Designing a minibinder for a bacterial lipocalin domain protein

The binder covers two kinds of surface on this lipocalin domain protein: a set of beta strands bearing aromatic and small hydrophobic side chains, and neighbouring loops rich in phenylalanine. Nothing here was made or assayed, so every structure and every effect on binding is a computed prediction.

The target sequence is: MIELLDGINLEKYMGTWLEMARKPAFFQKTCKSAKAEYELEYEGSMPIIKVKNICTKENGEISQANGKARVKSPRALAVKFSIFMNIFNKPNYEIVYIDTNYQISIVGSPDKKYLWILSREILVKEQINSLLEIAKQRGFDTSDVIFDEY

The starting binder, 63 residues in three helices with a short tail, is: MIFDDLLEFLEALKGENEILKKIGNFFEKQVLKAKDEDDEEAAEEIEERISDEVNDYYMEKLR

Predicted structure:
């Protein structure tokens, strides 16, 4: 039996998410566009999410980050990309908004330093701006967001 | 000892990639200074900053 987040269907959340917008990165060179691929697997009855994040750079080079996530609360995951990250396994990925059809997601960190606008399909700028307004209402500073180029 | 544990962590971190190597080199100098001064309080503050910086690096890879 698949364990579900309270109000979030974990199976429906899996698959590919295209990044439409993000808050700026300090360390990472600019990704022209990015996407996430999530796959559900289990250790017994415990769900584990395999995470593959793909960055397409301005010069066309691809970089990937592979990690795992564990459910920590109804709308929050603890994600790790390496043994050096998140050593205390605290929640660091919060689903701030998800539409009823699991086509659009707003993800942020609990400290609101990080924000991603995710979609199954490419959105027009007006749609992205409406989602950024939701993020702003939820306490995120959206003044510095960067829009992916597709 | 906190100093040696941090230096071991930083040495492993520096092997990951060029960005983490720069982070590791920066904090290694600070840990070595704290060690020379036997300043454990400084080492604990440095440990916290290392954790935050490494977390920030990887958080930029989340989606």

At the start, the binder's first helix rests on target Phe84 and its second on target Phe27. The third helix touches both, then leads into the tail, residues 62 and 63, which lies against the strands. Each trial alters the incumbent, the best design so far, and is compared with it.

1. Does Leu62Met favour binding or disfavour it? The prediction favours it, and the variant becomes the incumbent. Leucine in the tail sits against target Val79, Phe81, Tyr93 and Trp116, with a backbone hydrogen bond to Trp116. Methionine keeps all of this and also reaches Asn92, so its longer, flexible chain may fit the aromatic pocket better. Nearby, binder Met59 loses touch with target Met85 and Asn92, while binder Glu60 gives up a hydrogen bond to the Phe26 backbone and settles against Gln28.

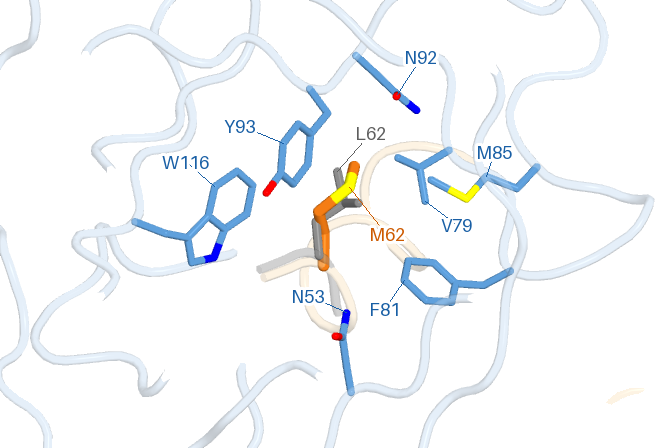
Leu62Met beside target Val79, Phe81, Asn92, Tyr93 and Trp116, with the old side chain gray, the new one orange and target residues blue. Only one of the repeated predictions is pictured each time, with dashes for its possible hydrogen bonds; the text follows the consensus of the predictions, so the two can differ.

2. Evaluate the effect of Phe9Tyr/Leu13Phe/Tyr58Lys on the affinity of the binder for the target. Predicted affinity falls sharply, and no reliable complex emerges. In the incumbent, Phe9 and Leu13 nestle against target Phe84, while Tyr58 lies on Met85 and hydrogen-bonds to Ser82. Crowding around Phe84 or loss of the Tyr58 ring could be responsible, but the trial cannot separate them.

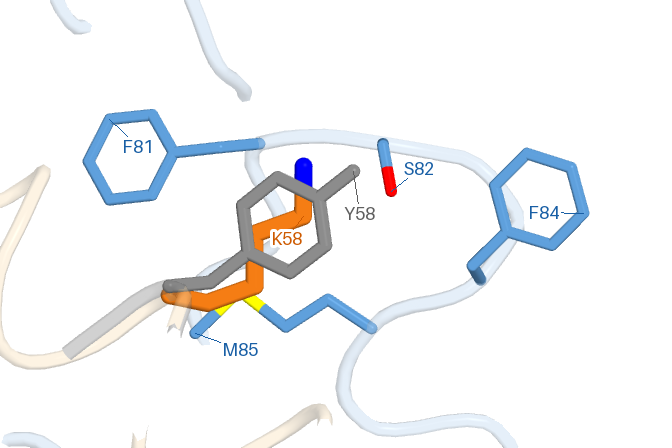
Tyr58Lys, overlaid on the earlier design's pose, with target Phe81, Ser82, Phe84 and Met85.

3. What happens to binding of the target when the binder carries Ile19Tyr/Val54Leu/Asn55Val? Modelled binding deteriorates badly, leaving the binder's placement uncertain. Ile19 and Val54 touch target Phe27 and Phe84 respectively, and both replacements add bulk. Valine also lacks the polar group with which Asn55 can hydrogen-bond to the target's Asn86 backbone. Any of these might contribute.

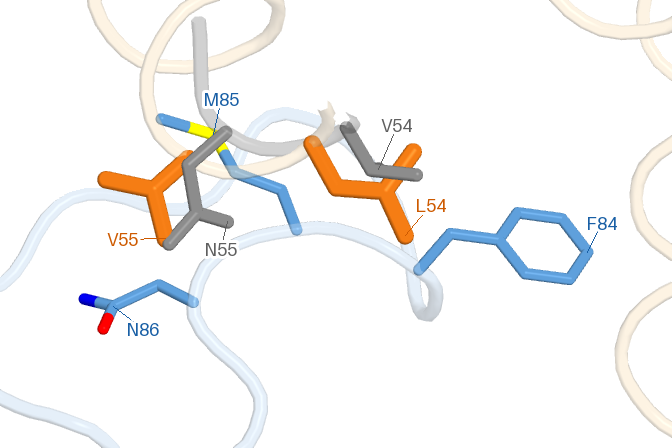
Asn55Val and Val54Leu, superimposed on the earlier pose, with target Phe84, Met85 and Asn86.

4. Characterise the binding outcome of Asp56Glu/Lys61Glu/Met62Glu. Binding is predicted to be severely impaired, with no dependable pose. Asp56 forms a salt bridge with target Lys113 and a hydrogen bond with Tyr114, which a longer acid may strain. Lys61 rests on target Ala65 and Phe81, and Met62 occupies the aromatic pocket. Carboxylates in such nonpolar surroundings would probably pay heavily for shedding water.

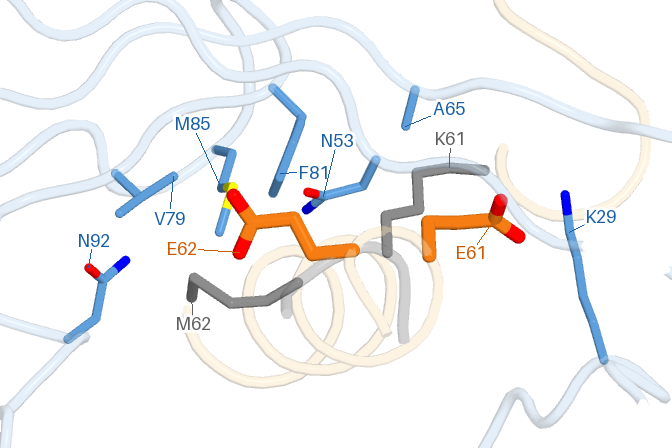
Met62Glu and Lys61Glu, placed on the earlier pose, near target Asn53, Ala65, Val79 and Phe81.

5. Does Glu18Pro favour binding or disfavour it? Neither, the prediction suggests, and the incumbent stays. This position in the second helix has no lasting contact with the target before or after. Proline often disrupts helices, but it may be tolerated here because it falls near the start of one.

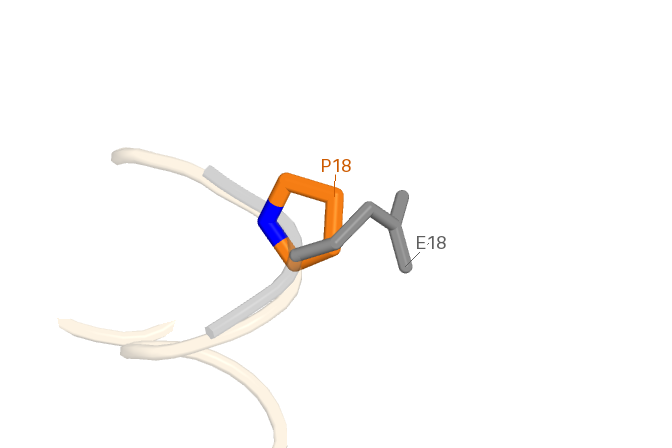
Glu18Pro, with no target residue close enough to draw.

6. Evaluate the effect of Glu16Gln/Met62Leu on affinity for the target. Computed affinity drops steeply. Glutamine touches target Phe84 as glutamate does, but Leu62 retains only Phe81, losing the rest of the pocket and the hydrogen bond to Trp116. Binder Met59 and Glu60 regain contacts with target Met85 and Phe26, evidently without compensating. Since leucine sits well in the starting design, Glu16Gln may share in unseating the tail.

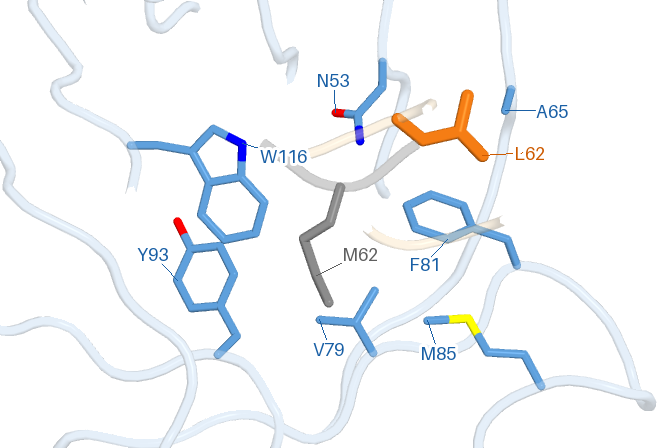
Met62Leu among target Val79, Phe81, Tyr93 and Trp116.

7. What happens to binding when the binder carries Met59Phe/Met62Tyr? It probably becomes much weaker, and the model finds no convincing arrangement. Met59 lies against target Tyr114 and Trp116, and Met62 also touches Trp116. Two rigid rings may be unable to fit where two pliable chains do.

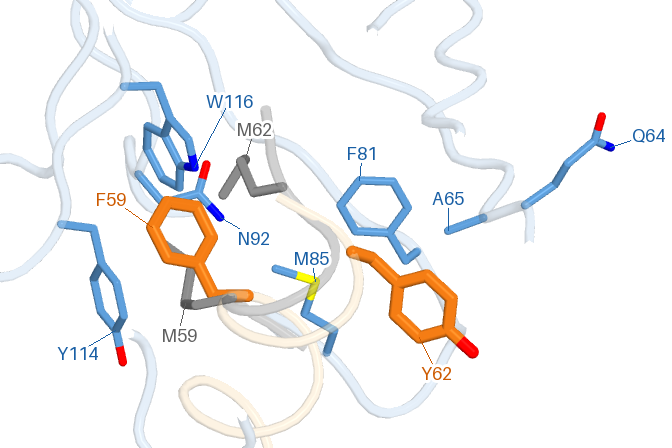
Met62Tyr and Met59Phe, laid over the earlier pose, with target Phe81, Asn92, Tyr114 and Trp116.

8. Characterise the binding outcome of Tyr57Lys/Lys61Glu. The prediction is heavily impaired binding, without a trustworthy pose. The pair removes the ring that meets target Phe27 and puts an acid beside Ala65 and Phe81. Lys61Glu also appears in trial 4, which casts suspicion on it, though it is accompanied both times.

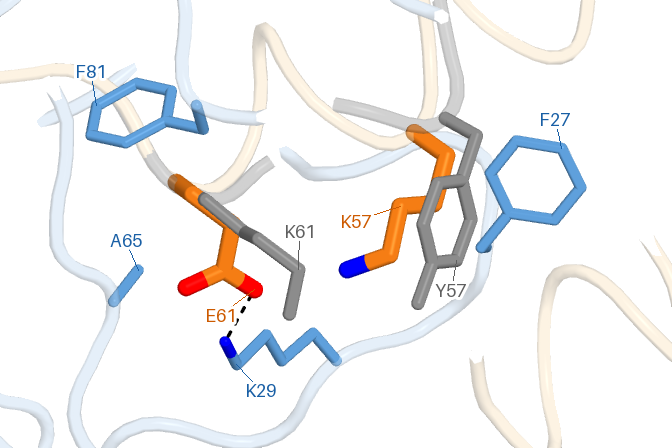
Lys61Glu and Tyr57Lys with target Phe27, Lys29, Ala65 and Phe81.

9. Does Asn55Asp/Glu60Gln/Lys61Tyr favour binding or disfavour it? It favours modelled binding, and all three replacements pass into the new incumbent. Asp55 preserves the hydrogen bond to the target's Asn86 backbone, and Gln60 stays on Phe27 but leaves Gln28. Tyr61, like lysine, touches target Ala65 and Phe81 and bonds through its backbone to Asn53. A ring may cover that nonpolar patch better, but no new contact accounts for the gain.

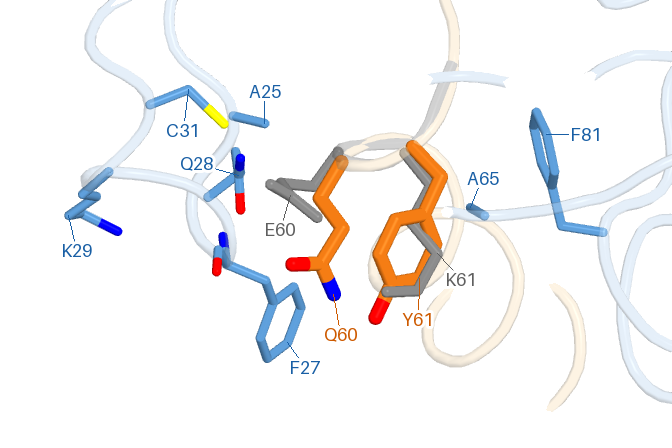
Lys61Tyr and Glu60Gln near target Phe27, Gln28, Ala65 and Phe81.

10. Evaluate the effect of Arg63Ala on affinity for the target. There is no discernible effect on predicted affinity, so arginine stays. Alanine forfeits a salt bridge with target Glu19 and packing against Ala34, Ala36 and Asn53, keeping only the backbone hydrogen bond to Tyr38. Perhaps arginine's contacts merely repay the cost of confining and desolvating its long, charged side chain.

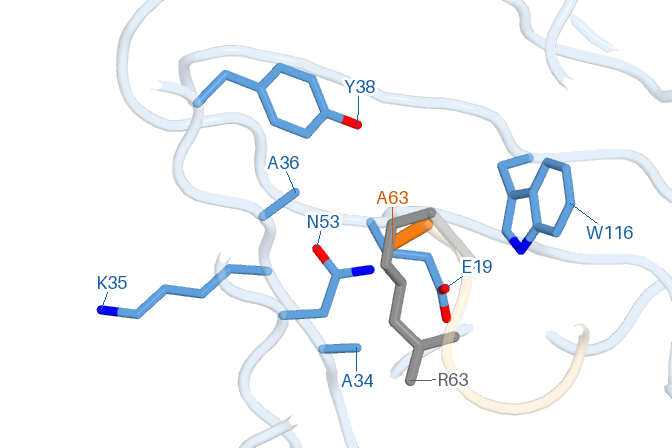
Arg63Ala with target Glu19, Ala34, Ala36, Tyr38 and Asn53.

11. What happens to binding when the binder carries Glu16Asp/Gln60Ile/Met62Gln? It is expected to deteriorate greatly. Asp16 still touches target Phe84, and Ile60 adds Lys29 to its contact with Phe27. Gln62 stays in the pocket but loses Tyr93, and hydrogen-bonds to the Asn92 backbone instead of packing on that residue. An amide may be a poor substitute for methionine among aromatic rings, although the other replacements could also matter.

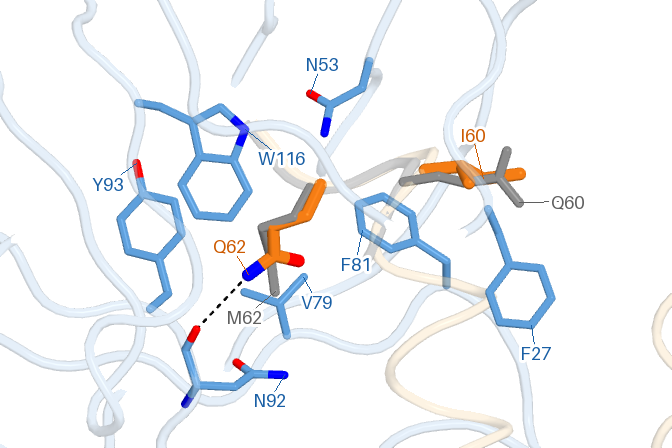
Met62Gln and Gln60Ile with target Phe27, Val79, Phe81, Asn92, Tyr93 and Trp116.

12. Characterise the binding outcome of Asp55Asn/Tyr61Lys. Predicted binding is impaired. Both positions keep their target partners, and binder Ile23 even gains contact with target Phe27, so the contacts do not explain the decline. Because this undoes trial 9 except for Gln60, it suggests that Asp55, Tyr61 or both are useful.

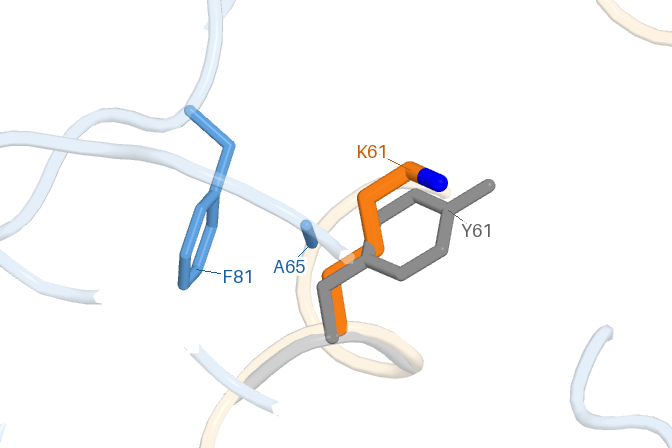
Tyr61Lys beside target Ala65 and Phe81.

13. Does Glu16Trp/Tyr61Gly/Arg63Lys favour binding or disfavour it? It strongly disfavours computed binding, and no credible complex results. Tryptophan brings bulk next to target Phe84, while glycine removes the side chain covering Ala65 and Phe81 and may loosen the end of the third helix. Lysine keeps the positive charge that pairs with target Glu19, making it a less obvious suspect.

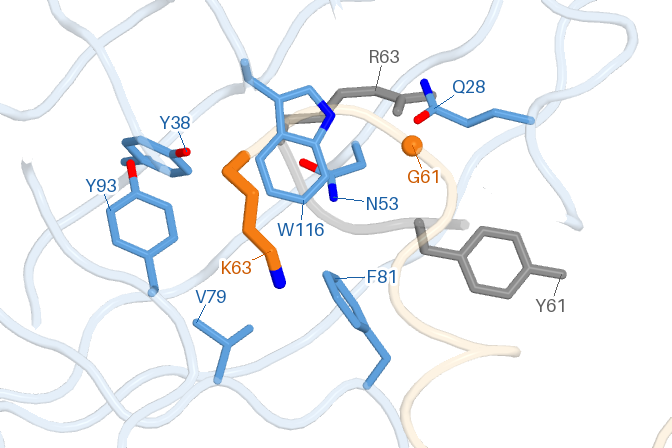
Arg63Lys and Tyr61Gly with target Tyr38, Asn53, Phe81 and Trp116.

14. Evaluate the effect of Phe3Tyr/Arg63Met on affinity for the target. Predicted affinity increases, and this variant takes over as the incumbent. Position 3 makes no steady target contact with either ring. Met63 exchanges the salt bridge for packing against target Glu19, keeps Ala34, Ala36, Asn53 and the backbone bond to Tyr38, and adds Lys35 and Trp116. Broader contact without a charge to bury is a plausible cause, though an indirect contribution from Tyr3 cannot be excluded.

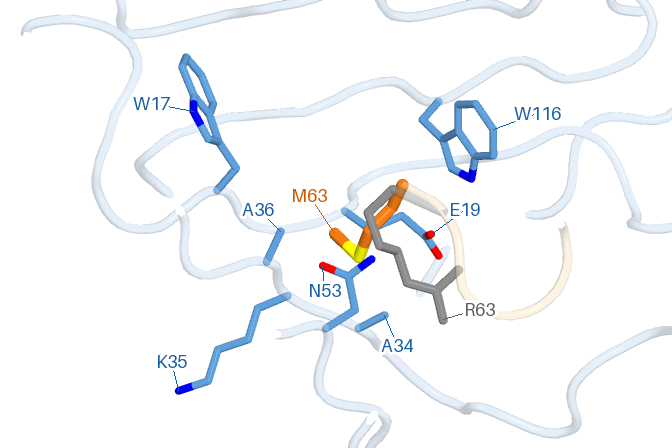
Arg63Met against target Glu19, Ala34, Lys35, Ala36, Asn53 and Trp116.

15. What happens to binding when the binder carries Glu16Tyr/Ile19Arg/Glu53Tyr? It probably weakens a great deal. Tyr16 remains on target Phe84 and Arg19 on Phe27, while binder position 53 goes from grazing Phe26 and Phe27 to grazing only Phe27. These small shifts hardly explain the loss, though arginine may suit a phenyl ring less well here than isoleucine.

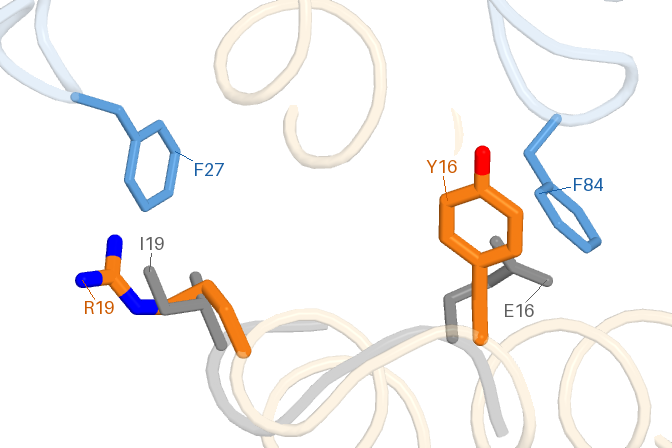
Glu16Tyr and Ile19Arg with target Phe27 and Phe84.

16. Characterise the binding outcome of Asp55Phe. Modelled binding is drastically impaired, and the binder has no well-defined position. Here a single replacement is responsible. Aspartate and asparagine both hydrogen-bond to the target's Asn86 backbone, whereas a phenyl ring cannot and needs more room. The site appears to call for a small polar group, consistent with the valine variant in trial 3.

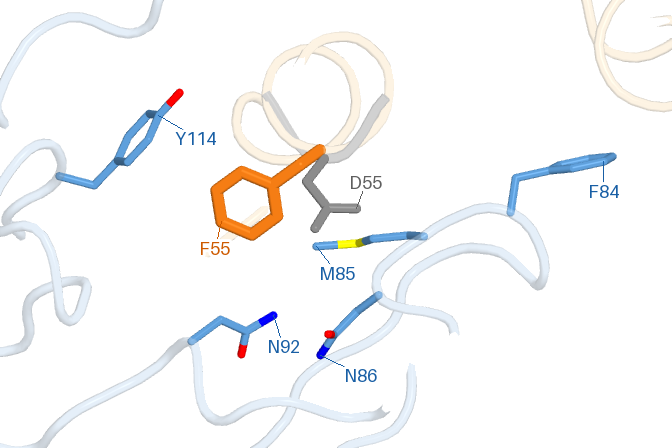
Asp55Phe near target Phe84, Met85 and Asn86.

17. Does Glu16Asp/Met63Gln favour binding or disfavour it? The prediction disfavours it. Asp16 maintains contact with target Phe84. Gln63 gains a hydrogen bond to the Lys35 backbone and touches Leu118, but loses Glu19, Ala34 and Ala36. The new bond may not repay the lost packing, or the shorter acid at 16 may carry a cost.

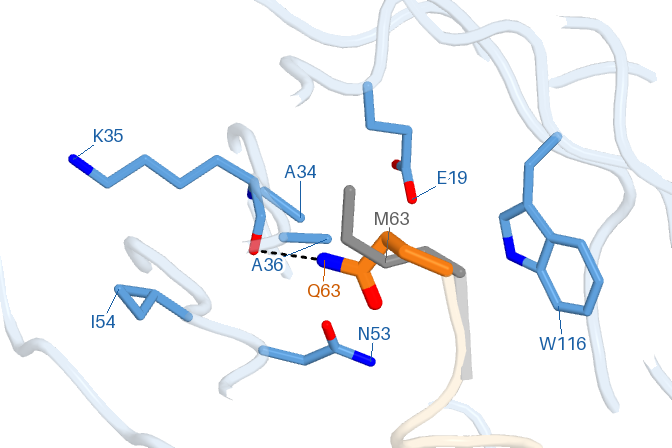
Met63Gln with target Glu19, Ala34, Lys35, Ala36 and Trp116.

18. Evaluate the effect of Leu13Glu/Tyr57Val/Met63Gln on affinity for the target. Expected affinity decreases markedly, and the pose is unresolved. Glutamate puts charge where leucine meets target Phe84, and valine offers Phe27 less surface than tyrosine. Since Gln63 is compatible with a defined pose in trial 17, these two replacements probably deepen the loss.

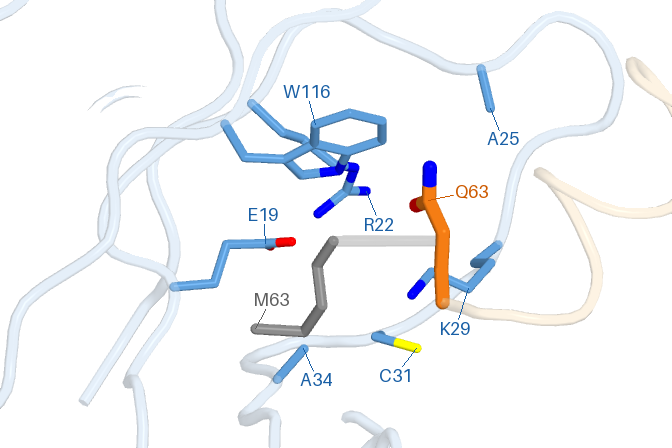
Met63Gln, set onto the earlier pose, near target Glu19, Ala34 and Trp116.

19. What happens to binding when the binder carries Phe9Ile/Met59Phe? Predicted binding deteriorates substantially. Ile9 only brushes target Phe84, against which phenylalanine packs. Phe59 keeps Tyr114 but trades Trp116 for Asn92. Each change loosens a contact with an aromatic residue, and either could be costly.

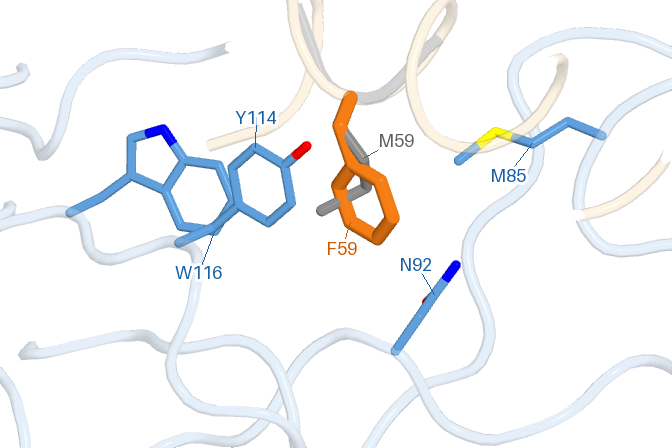
Met59Phe with target Met85, Asn92, Tyr114 and Trp116.

The best design is the incumbent from trial 14, carrying Phe3Tyr/Asn55Asp/Glu60Gln/Lys61Tyr/Leu62Met/Arg63Met. It is predicted to bind far better than the start, and its interface is modelled with confidence.

Its sequence is: MIYDDLLEFLEALKGENEILKKIGNFFEKQVLKAKDEDDEEAAEEIEERISDEVDDYYMQYMM

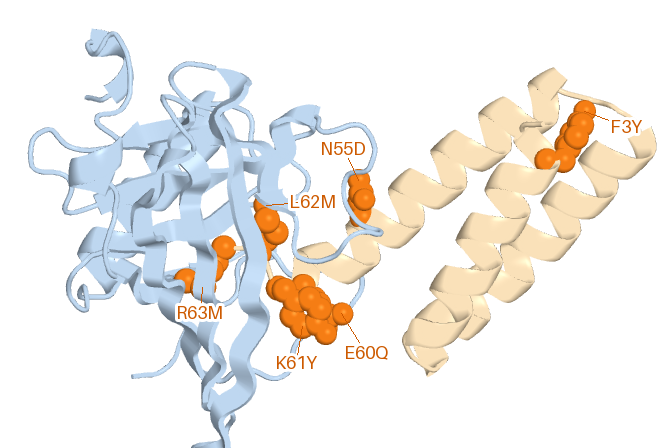
The final complex, with the target pale blue, the binder pale orange and side chains that differ from the start shown as orange spheres.

What does this target want from a binder? The predictions favour a flexible, hydrophobic tail. Methionine at 62 suits the pocket of target Val79, Phe81, Tyr93 and Trp116, and methionine at 63 appears to suit the strands around Ala34 and Ala36, where the salt bridge to Glu19 seems dispensable. Backbone hydrogen bonds from binder positions 61, 62 and 63 reach target Asn53, Trp116 and Tyr38.

Along the third helix, the favoured design has a small polar residue at 55 for the target's Asn86 backbone, Asp56 for Lys113 and Tyr114, Tyr58 for Ser82 and Met85, Met59 for Tyr114 and Trp116, and Tyr61 for Ala65 and Phe81. Binder Phe9, Leu13 and Val54 give target Phe84 hydrophobic cover, with Glu16 alongside, while Ile19, Ile23 and Tyr57 cover Phe27, joined by Gln60.

The clearest thing to avoid is a bulky nonpolar residue at 55. The predictions also lean against acids at 61 and 62, glutamine in the tail, rings at 59 and 62, and new charges against the two loop phenylalanines, although those warnings rest on replacements tried in combination.